# Minibinder mutants against the chaperone NapD

The target is the chaperone NapD from Burkholderiales.

Target sequence: MPITPRFIHIQPEAPEACEEWHVAGVAVHCTPARIAGVAGAVALMTGAEVHASSPEGKLVVTLEGPTARAIAAQLEVLHQLEGVLSAALVYQHGEDAASMAEEMGHELQPQGLH

Starting binder sequence: SNNFPNFIMQLSEEENRRFEEILEAGDDEALFELLYNSFKAFLKEKGLEGELSEEEIKDFVELMMMAAKTARKIYEKRKSQ

Folding the sequences together gives this model.
Amino acid sequence: MPITPRFIHIQPEAPEACEEWHVAGVAVHCTPARIAGVAGAVALMTGAEVHASSPEGKLVVTLEGPTARAIAAQLEVLHQLEGVLSAALVYQHGEDAASMAEEMGHELQPQGLH
Amino acid sequence: SNNFPNFIMQLSEEENRRFEEILEAGDDEALFELLYNSFKAFLKEKGLEGELSEEEIKDFVELMMMAAKTARKIYEKRKSQ
Repeated sequence: MPITPRFIHIQPEAPEACEEWHVAGVAVHCTPARIAGVAGAVALMTGAEVHASSPEGKLVVTLEGPTARAIAAQLEVLHQLEGVLSAALVYQHGEDAASMAEEMGHELQPQGLH
Repeated sequence: SNNFPNFIMQLSEEENRRFEEILEAGDDEALFELLYNSFKAFLKEKGLEGELSEEEIKDFVELMMMAAKTARKIYEKRKSQ
């Protein structure tokens, strides 16, 4: 009689299914001397990407994340980077209802205020 | 800290649909006006209107236009994949 535990087949959600996604456009203006440092920091941020930059310290950045809150947190990181003078989130779209769906963090549902 | 509060463009559902229509049409003049007016209103509400020159505001609005267009292109491409 084999005593080796049977492998339980648990079908985990596919990674793309577990992560709904929001995409946001962010205008970043930094001092010209900090362009490379800011771009390097963005490259290390999961879900962030520099799409364009200029010698004047203007960067076009996109953020991707599983929720609007994740996008807001990434924006805060950008805003706090050394040399960043301003950051503006100007476009955000996503399937907030996707795999994290339900927004189960709604506290319970709105059973009405009673 | 050292700055400038985050500008997060907050649009009603109706305004957001108008924003998407402008982006879809590629109407850069309408896009500039929308973003410029929204950013100016934000600066005024935060008491920051004097912190940026008009040239700086317009330059930043142009950057915001590029960011919005880029993000929309990415969203549409991935959505259709």

All structures and binding changes here are computed by a prediction model, and none is measured.

## 1. A68N

Problem: With the starting design as the reference, what would you expect A68N, in binder helix 3, to do to binding strength?

Solution: The prediction is that it weakens it. Ala68 only grazes target Val90 and Tyr91, whereas Asn68 hydrogen-bonds to the Val90 backbone and rests against Tyr91. However, binder Met9 loses its backbone pairing with target Leu89, and binder Phe19 and Glu20 lose interactions with Tyr91. The new bond seems to cost more than it supplies.

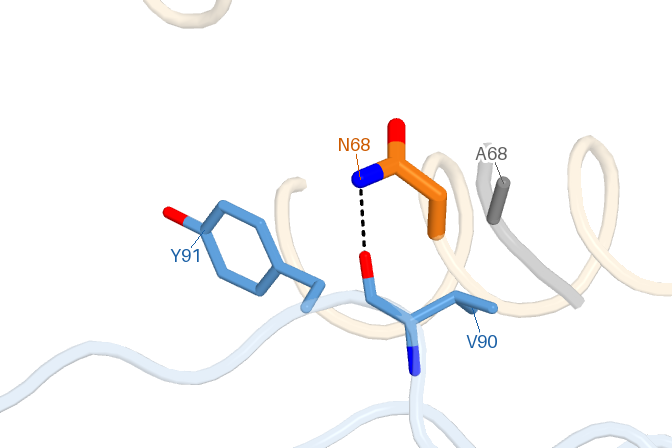
A68N beside target Val90 and Tyr91, with the old side chain gray, the new one orange and target residues blue. The close-ups each come from a single predicted structure, whose polar contacts are dashed; the text counts only contacts that most of the models share.

## 2. A71Y

Problem: How does A71Y, one turn further along helix 3, stack up against the reference?

Solution: Behind it in predicted binding. Ala71 sits against target Ala24 and Tyr91, and tyrosine extends that reach to Val23 and His93. Other contacts form too, but binder Leu23 and Arg72 leave Tyr91, and binder Tyr75 leaves Val23. The ring probably makes room by displacing its neighbors.

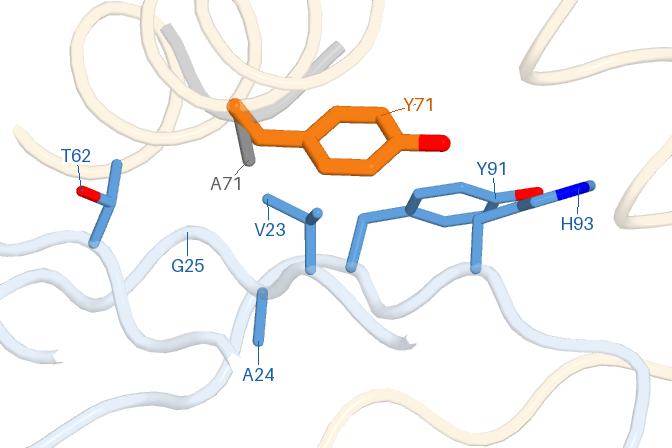
A71Y among target Val23, Ala24, Tyr91 and His93.

## 3. D59N

Problem: Any binding penalty from D59N, in helix 3?

Solution: None is predicted, and no bonus either. Asp59 only brushes target Lys58, and the neutral asparagine has no lasting target contact. The negative charge appears to contribute little in this reference.

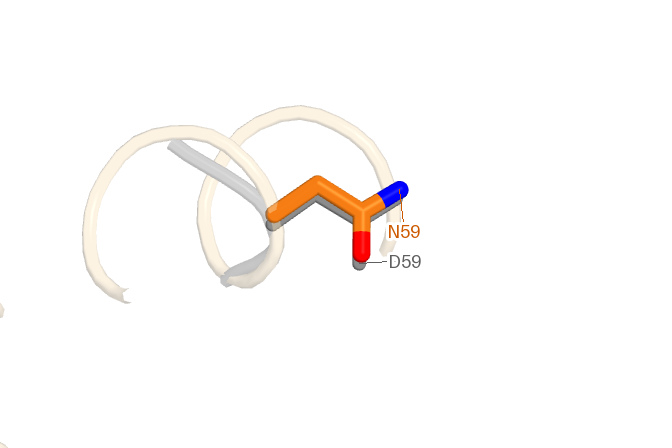
D59N, with the old binder laid onto the new pose and no target residue near enough to draw.

## 4. D59Y

Problem: Does D59Y make the binder–target association less stable?

Solution: Yes, the modelled association becomes less stable. Like the aspartate it replaces, Tyr59 makes only glancing contact with target Lys58. The contacts do not explain the decline.

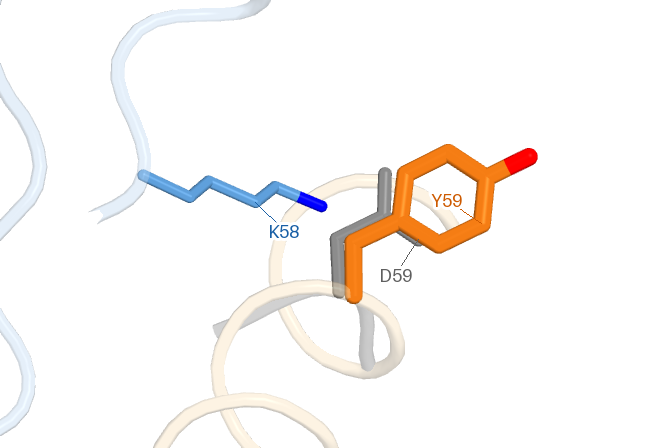
D59Y next to target Lys58.

## 5. R72K

Problem: What, if anything, should R72K in helix 3 do to binding strength?

Solution: Probably nothing, according to the prediction. Lysine keeps the positive charge and lies against target Tyr91 as arginine does. Binder Phe60 loses touch with target His29 at no evident cost.

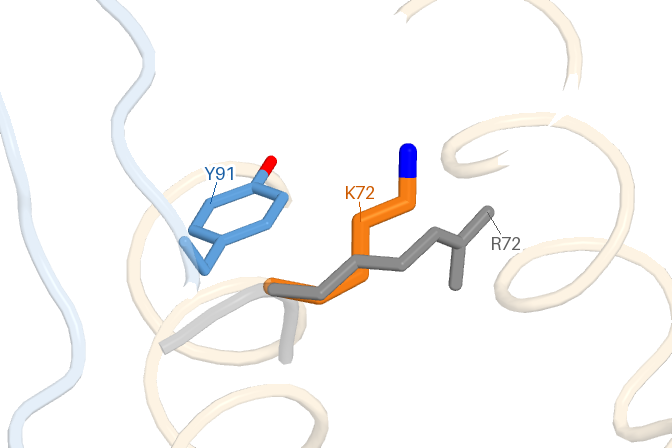
R72K beside target Tyr91.

## 6. F7L

Problem: How does F7L, in the binder's strand, compare with the reference?

Solution: Roughly level in computed binding. Phe7 contacts target Ala88 and Val90 and pairs its backbone with Leu89. Leu7 instead pairs with target Leu85 and Ala87, touches Ser86 and makes a backbone hydrogen bond to His79. The strand seems to slide along the target, exchanging one pairing for a comparable one.

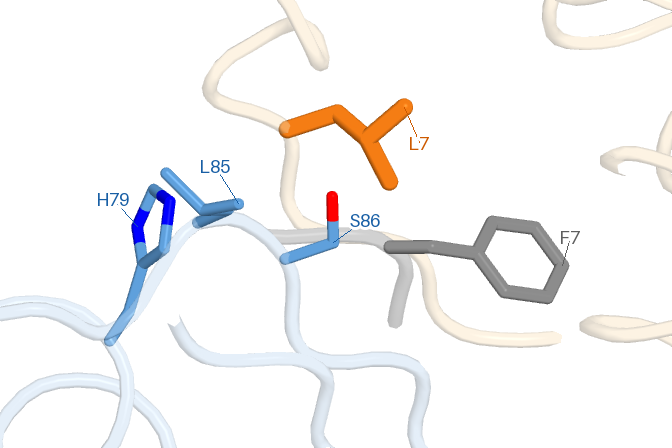
F7L near target His79, Leu85 and Ser86, with the old binder laid onto the new pose.

## 7. R72E

Problem: Does R72E carry a binding penalty?

Solution: Neither a penalty nor a bonus is predicted. Glu72 still leans on target Tyr91, although binder Glu20 loses its hydrogen bond to that residue. Since arginine, lysine and glutamate all serve, the carbon stem of the side chain may matter more than its charge.

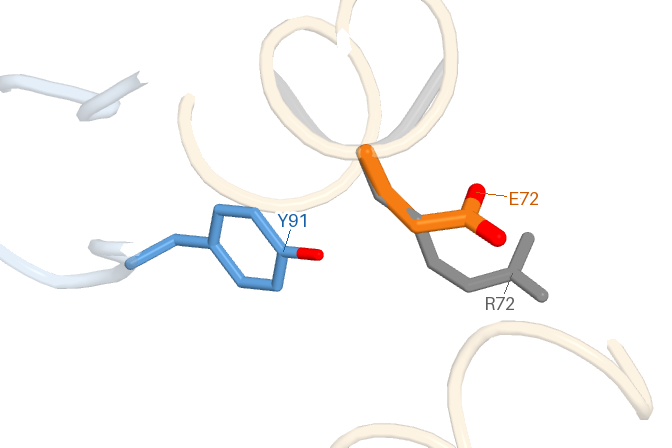
R72E beside target Tyr91.

## 8. A67I

Problem: Does A67I, in the middle of helix 3, destabilize the association?

Solution: Yes, it is predicted to be far less stable. Ala67 nestles against Gly25, Val26 and Ala27 on a target strand. With isoleucine, the binder cannot be placed reliably. The helix probably lies too close to that strand to admit a larger, branched side chain.

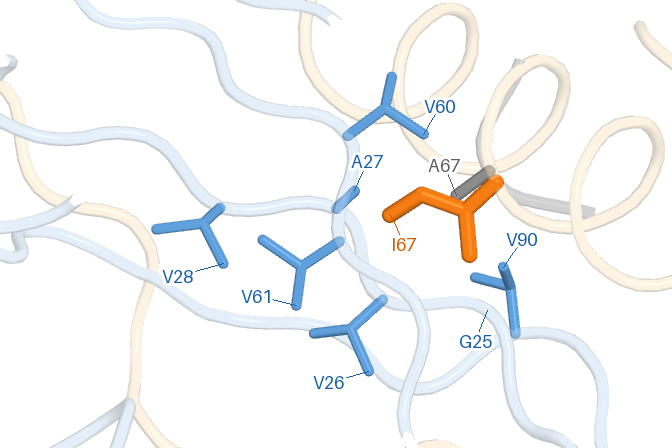
A67I laid onto the earlier design's pose, near target Gly25, Val26, Ala27 and Val60.

## 9. A68M

Problem: What would you expect A68M to do to binding strength?

Solution: Weaken it, by the model's estimate. Methionine turns alanine's faint contact with target Val90 and Tyr91 into fuller packing, but the hydrogen bond from binder Glu20 to Tyr91 disappears. R72E loses that bond harmlessly, so bulk is the likelier cause, especially as asparagine also fares worse here.

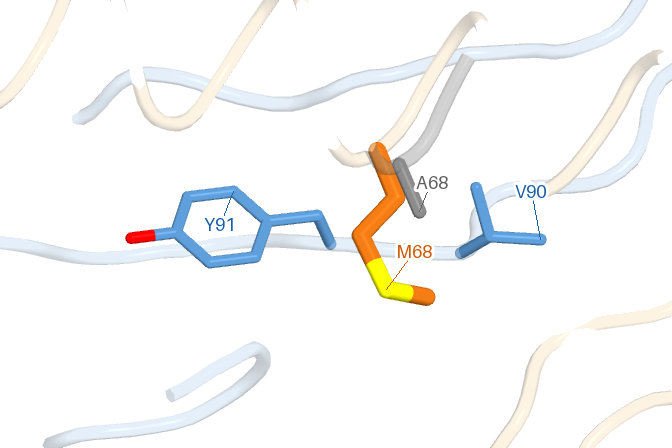
A68M beside target Val90 and Tyr91.

## 10. A67L

Problem: Where does the A67L mutant stand against the reference?

Solution: Far behind it in predicted binding. Alanine's close fit on target Gly25, Val26 and Ala27 gives way to a complex with no dependable arrangement. Leucine branches further from the backbone than isoleucine and suits helices well, which points to size as their shared problem.

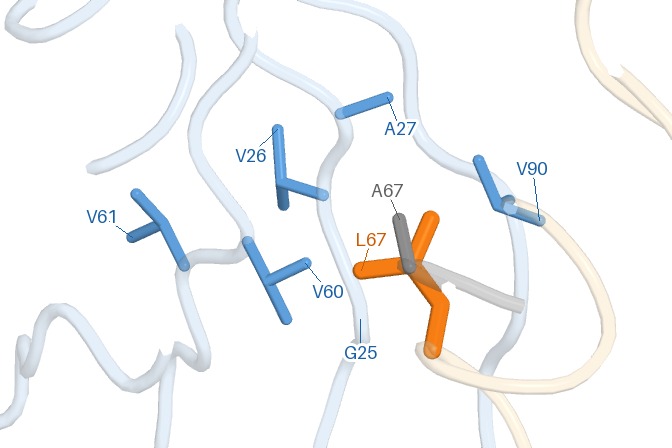
A67L near target Gly25, Val26, Ala27 and Val60.

## 11. N6S

Problem: Any binding penalty from N6S, in the loop before the binder's strand?

Solution: The model finds none, and no bonus. Asn6 touches target Leu75 and His79 and hydrogen-bonds to Glu76 and His79. The shorter serine keeps only Leu75, while binder Asn3 gains a hydrogen bond to the backbone of target Val84. The loop's polar contacts appear replaceable.

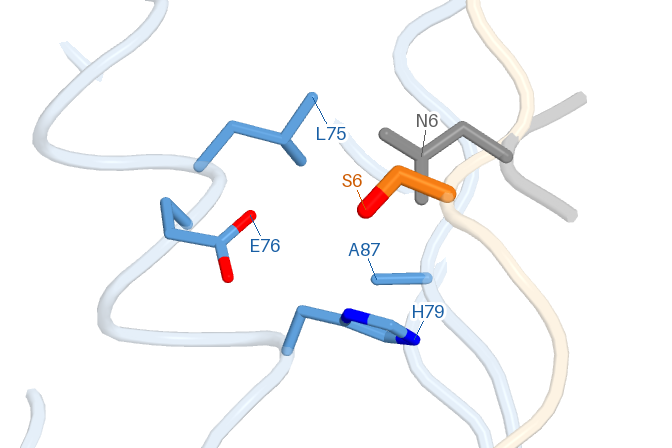
N6S near target Leu75, Glu76 and His79.

## 12. T70Q

Problem: Is the association less stable with T70Q, in helix 3?

Solution: No, computed stability is about the same. Thr70 rests on target His51 and Val60. Glutamine keeps both, reaches target Thr62 and hydrogen-bonds to His51. The new bond may only repay the cost of taking the amide out of water.

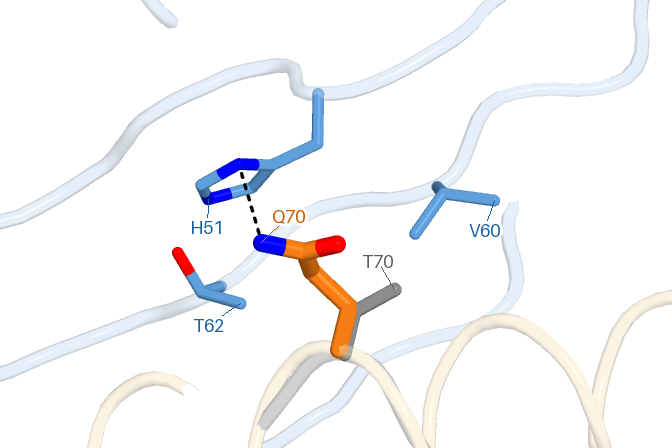
T70Q among target His51, Val60 and Thr62.

## 13. R78N

Problem: What should R78N, near the end of helix 3, do to binding strength?

Solution: Little or nothing is expected. Arg78 lies against target Trp21 and forms a salt bridge with target Glu64, while asparagine retains only the Trp21 contact. The bridge seems dispensable, as ion pairs at an interface's edge often are.

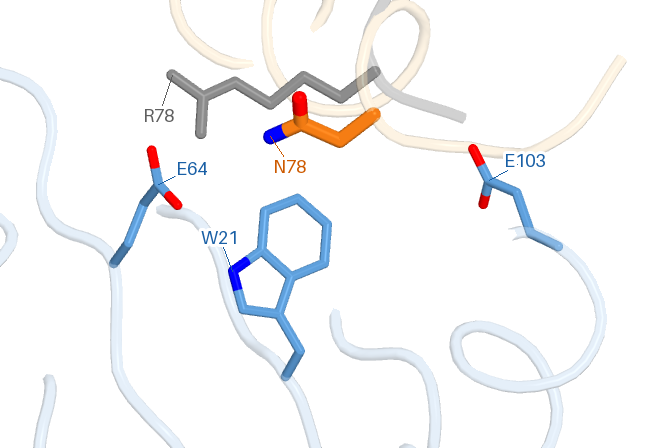
R78N near target Trp21, Glu64 and Glu103.

## 14. L35F

Problem: How does L35F, in helix 2, measure up to the reference?

Solution: About level in modelled binding. Leu35 has no persistent target contact, whereas phenylalanine reaches target Val90. Binder Glu20 meanwhile loses its hydrogen bond to target Tyr91. The added hydrophobic contact brings no clear net gain, and the starting design remains the reference.

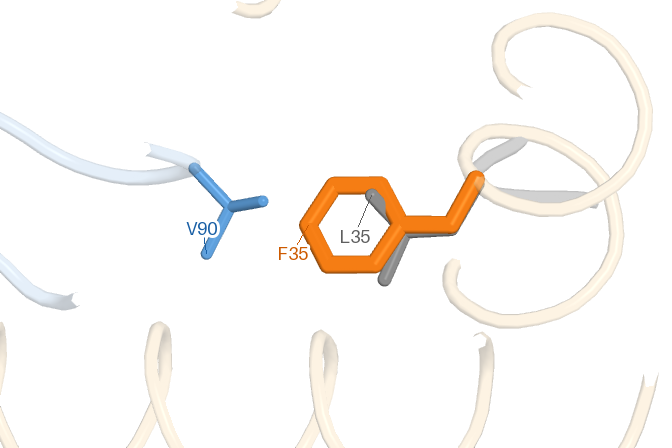
L35F near target Val90, with the old binder laid onto the new pose.

## 15. Y75K

Problem: Any binding penalty from Y75K, in helix 3?

Solution: None; the prediction is a bonus, and this mutant becomes the reference. Tyr75 contacts target Trp21, Val23 and His93 and hydrogen-bonds to His93 and Glu95. Lys75 stays against Trp21 and His93 but hydrogen-bonds to target Tyr91 instead, and binder Ile74 gains contact with Trp21. A slender, flexible chain with a polar tip may fit among these aromatic residues better than another ring does.

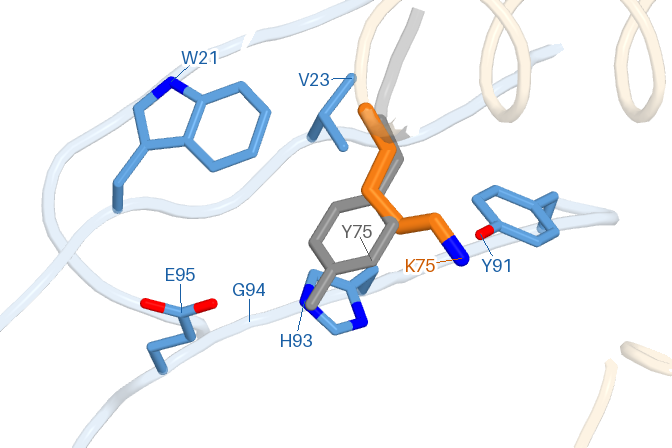
Y75K among target Trp21, Val23, Tyr91, His93 and Glu95.

## 16. A71F

Problem: With Y75K carried forward, does A71F make the association less stable?

Solution: Yes, much less stable in the prediction. Ala71 touches target Ala24 and Tyr91, but phenylalanine keeps only Tyr91, and the binder shifts position. Despite some new contacts, binder Leu23 and Arg72 come off Tyr91, and binder Phe7 comes off target Val90. As with tyrosine, the ring seems too large for the site.

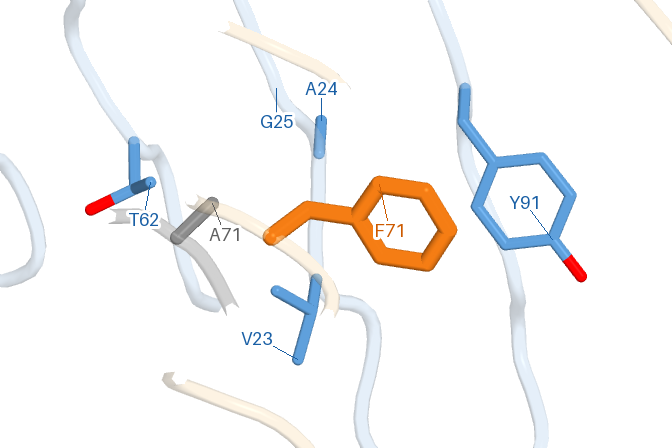
A71F near target Val23, Ala24, Gly25 and Tyr91.

## 17. F19V

Problem: What would you expect F19V, in helix 1, to do to binding strength?

Solution: It is predicted to strengthen it, and F19V joins Y75K in the reference. Phe19 presses on target Tyr91, while valine only skims Val90 and Tyr91. The binder's strand also rearranges: its Phe7 leaves target Ala88 and Leu89 for a backbone hydrogen bond to His79, and binder Asn6 bonds to the backbone of target Leu85. Valine may ease crowding around Tyr91. F7L moves the strand similarly without benefit, so that movement alone is an unlikely explanation.

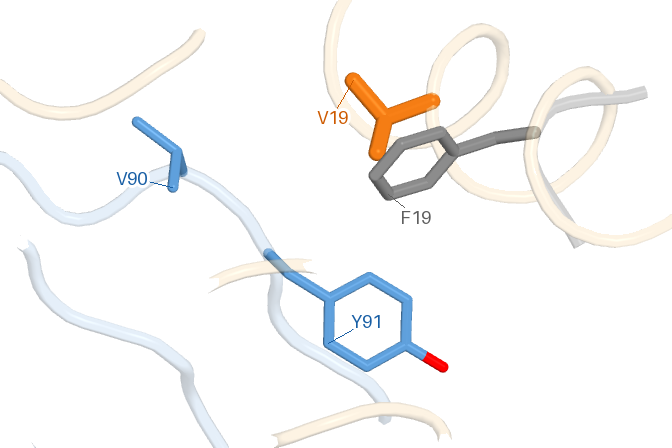
F19V beside target Val90 and Tyr91.

## 18. F60M

Problem: How does F60M, in helix 3, stack up against the reference?

Solution: Roughly level in predicted binding, so it is not kept. Phe60 covers target Ala27 and Ala88, whereas methionine lies against target Lys58, which loses its salt bridge with binder Asp59. Binder Phe4 also moves from target Ser86 to Leu85. This part of the interface appears to tolerate repacking.

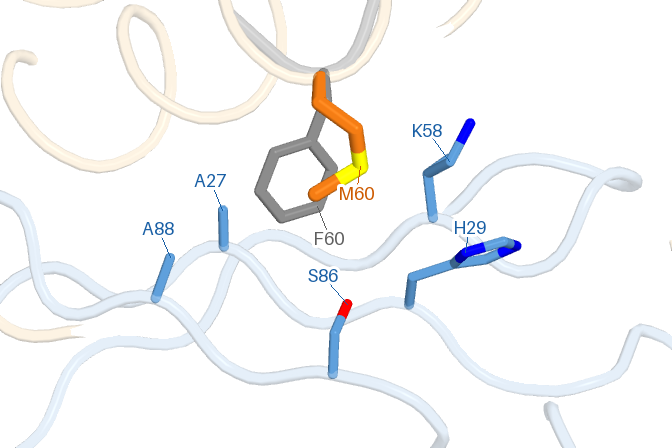
F60M near target Ala27, His29, Lys58 and Ala88.

## What NapD wants from a binder

The best design of the series carries F19V and Y75K. Its predicted binding is far better than the start's, and its interface is modelled with confidence.

Final binder sequence: SNNFPNFIMQLSEEENRRVEEILEAGDDEALFELLYNSFKAFLKEKGLEGELSEEEIKDFVELMMMAAKTARKIKEKRKSQ

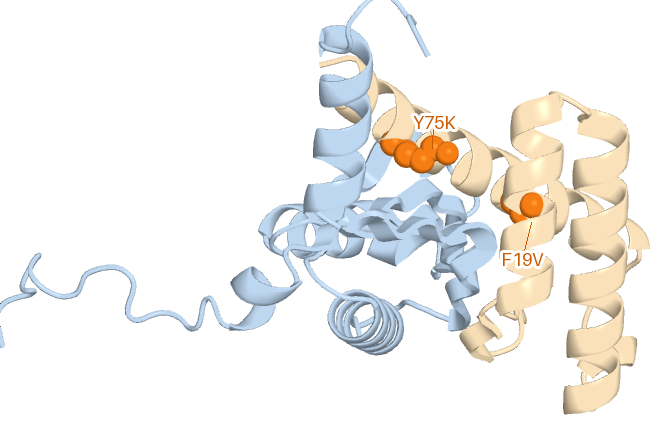
The final complex, with the target pale blue, the binder pale orange and the side chains that differ from the start as orange spheres.

The predictions favor a helix lying close against the target's strands, with alanine at binder positions 67, 68 and 71. Around them, hydrophobic Leu63, Met64, Met66 and Ile74 cover target Ala27, Val90, Val60 and Val23, respectively. Alongside the helix, binder Phe7, Met9 and Leu11 pair through their backbones with the target strand running from Leu85 to Leu89.

Target Tyr91 is a hub, met by binder Glu20, Leu23, Ala71, Arg72 and Lys75. Near it, the predictions prefer flexible lysine to tyrosine at binder position 75 and compact valine to phenylalanine at 19. Binder positions 6, 7, 35, 60, 70, 72 and 78 accept the substitutions tried without clear gain, while 59 accepts asparagine but fares worse with tyrosine.

The main thing to avoid is bulk at the close-fitting alanines, especially 67 and 71. Every larger side chain tried at 67, 68 or 71 lowers predicted binding, even when it adds contacts of its own.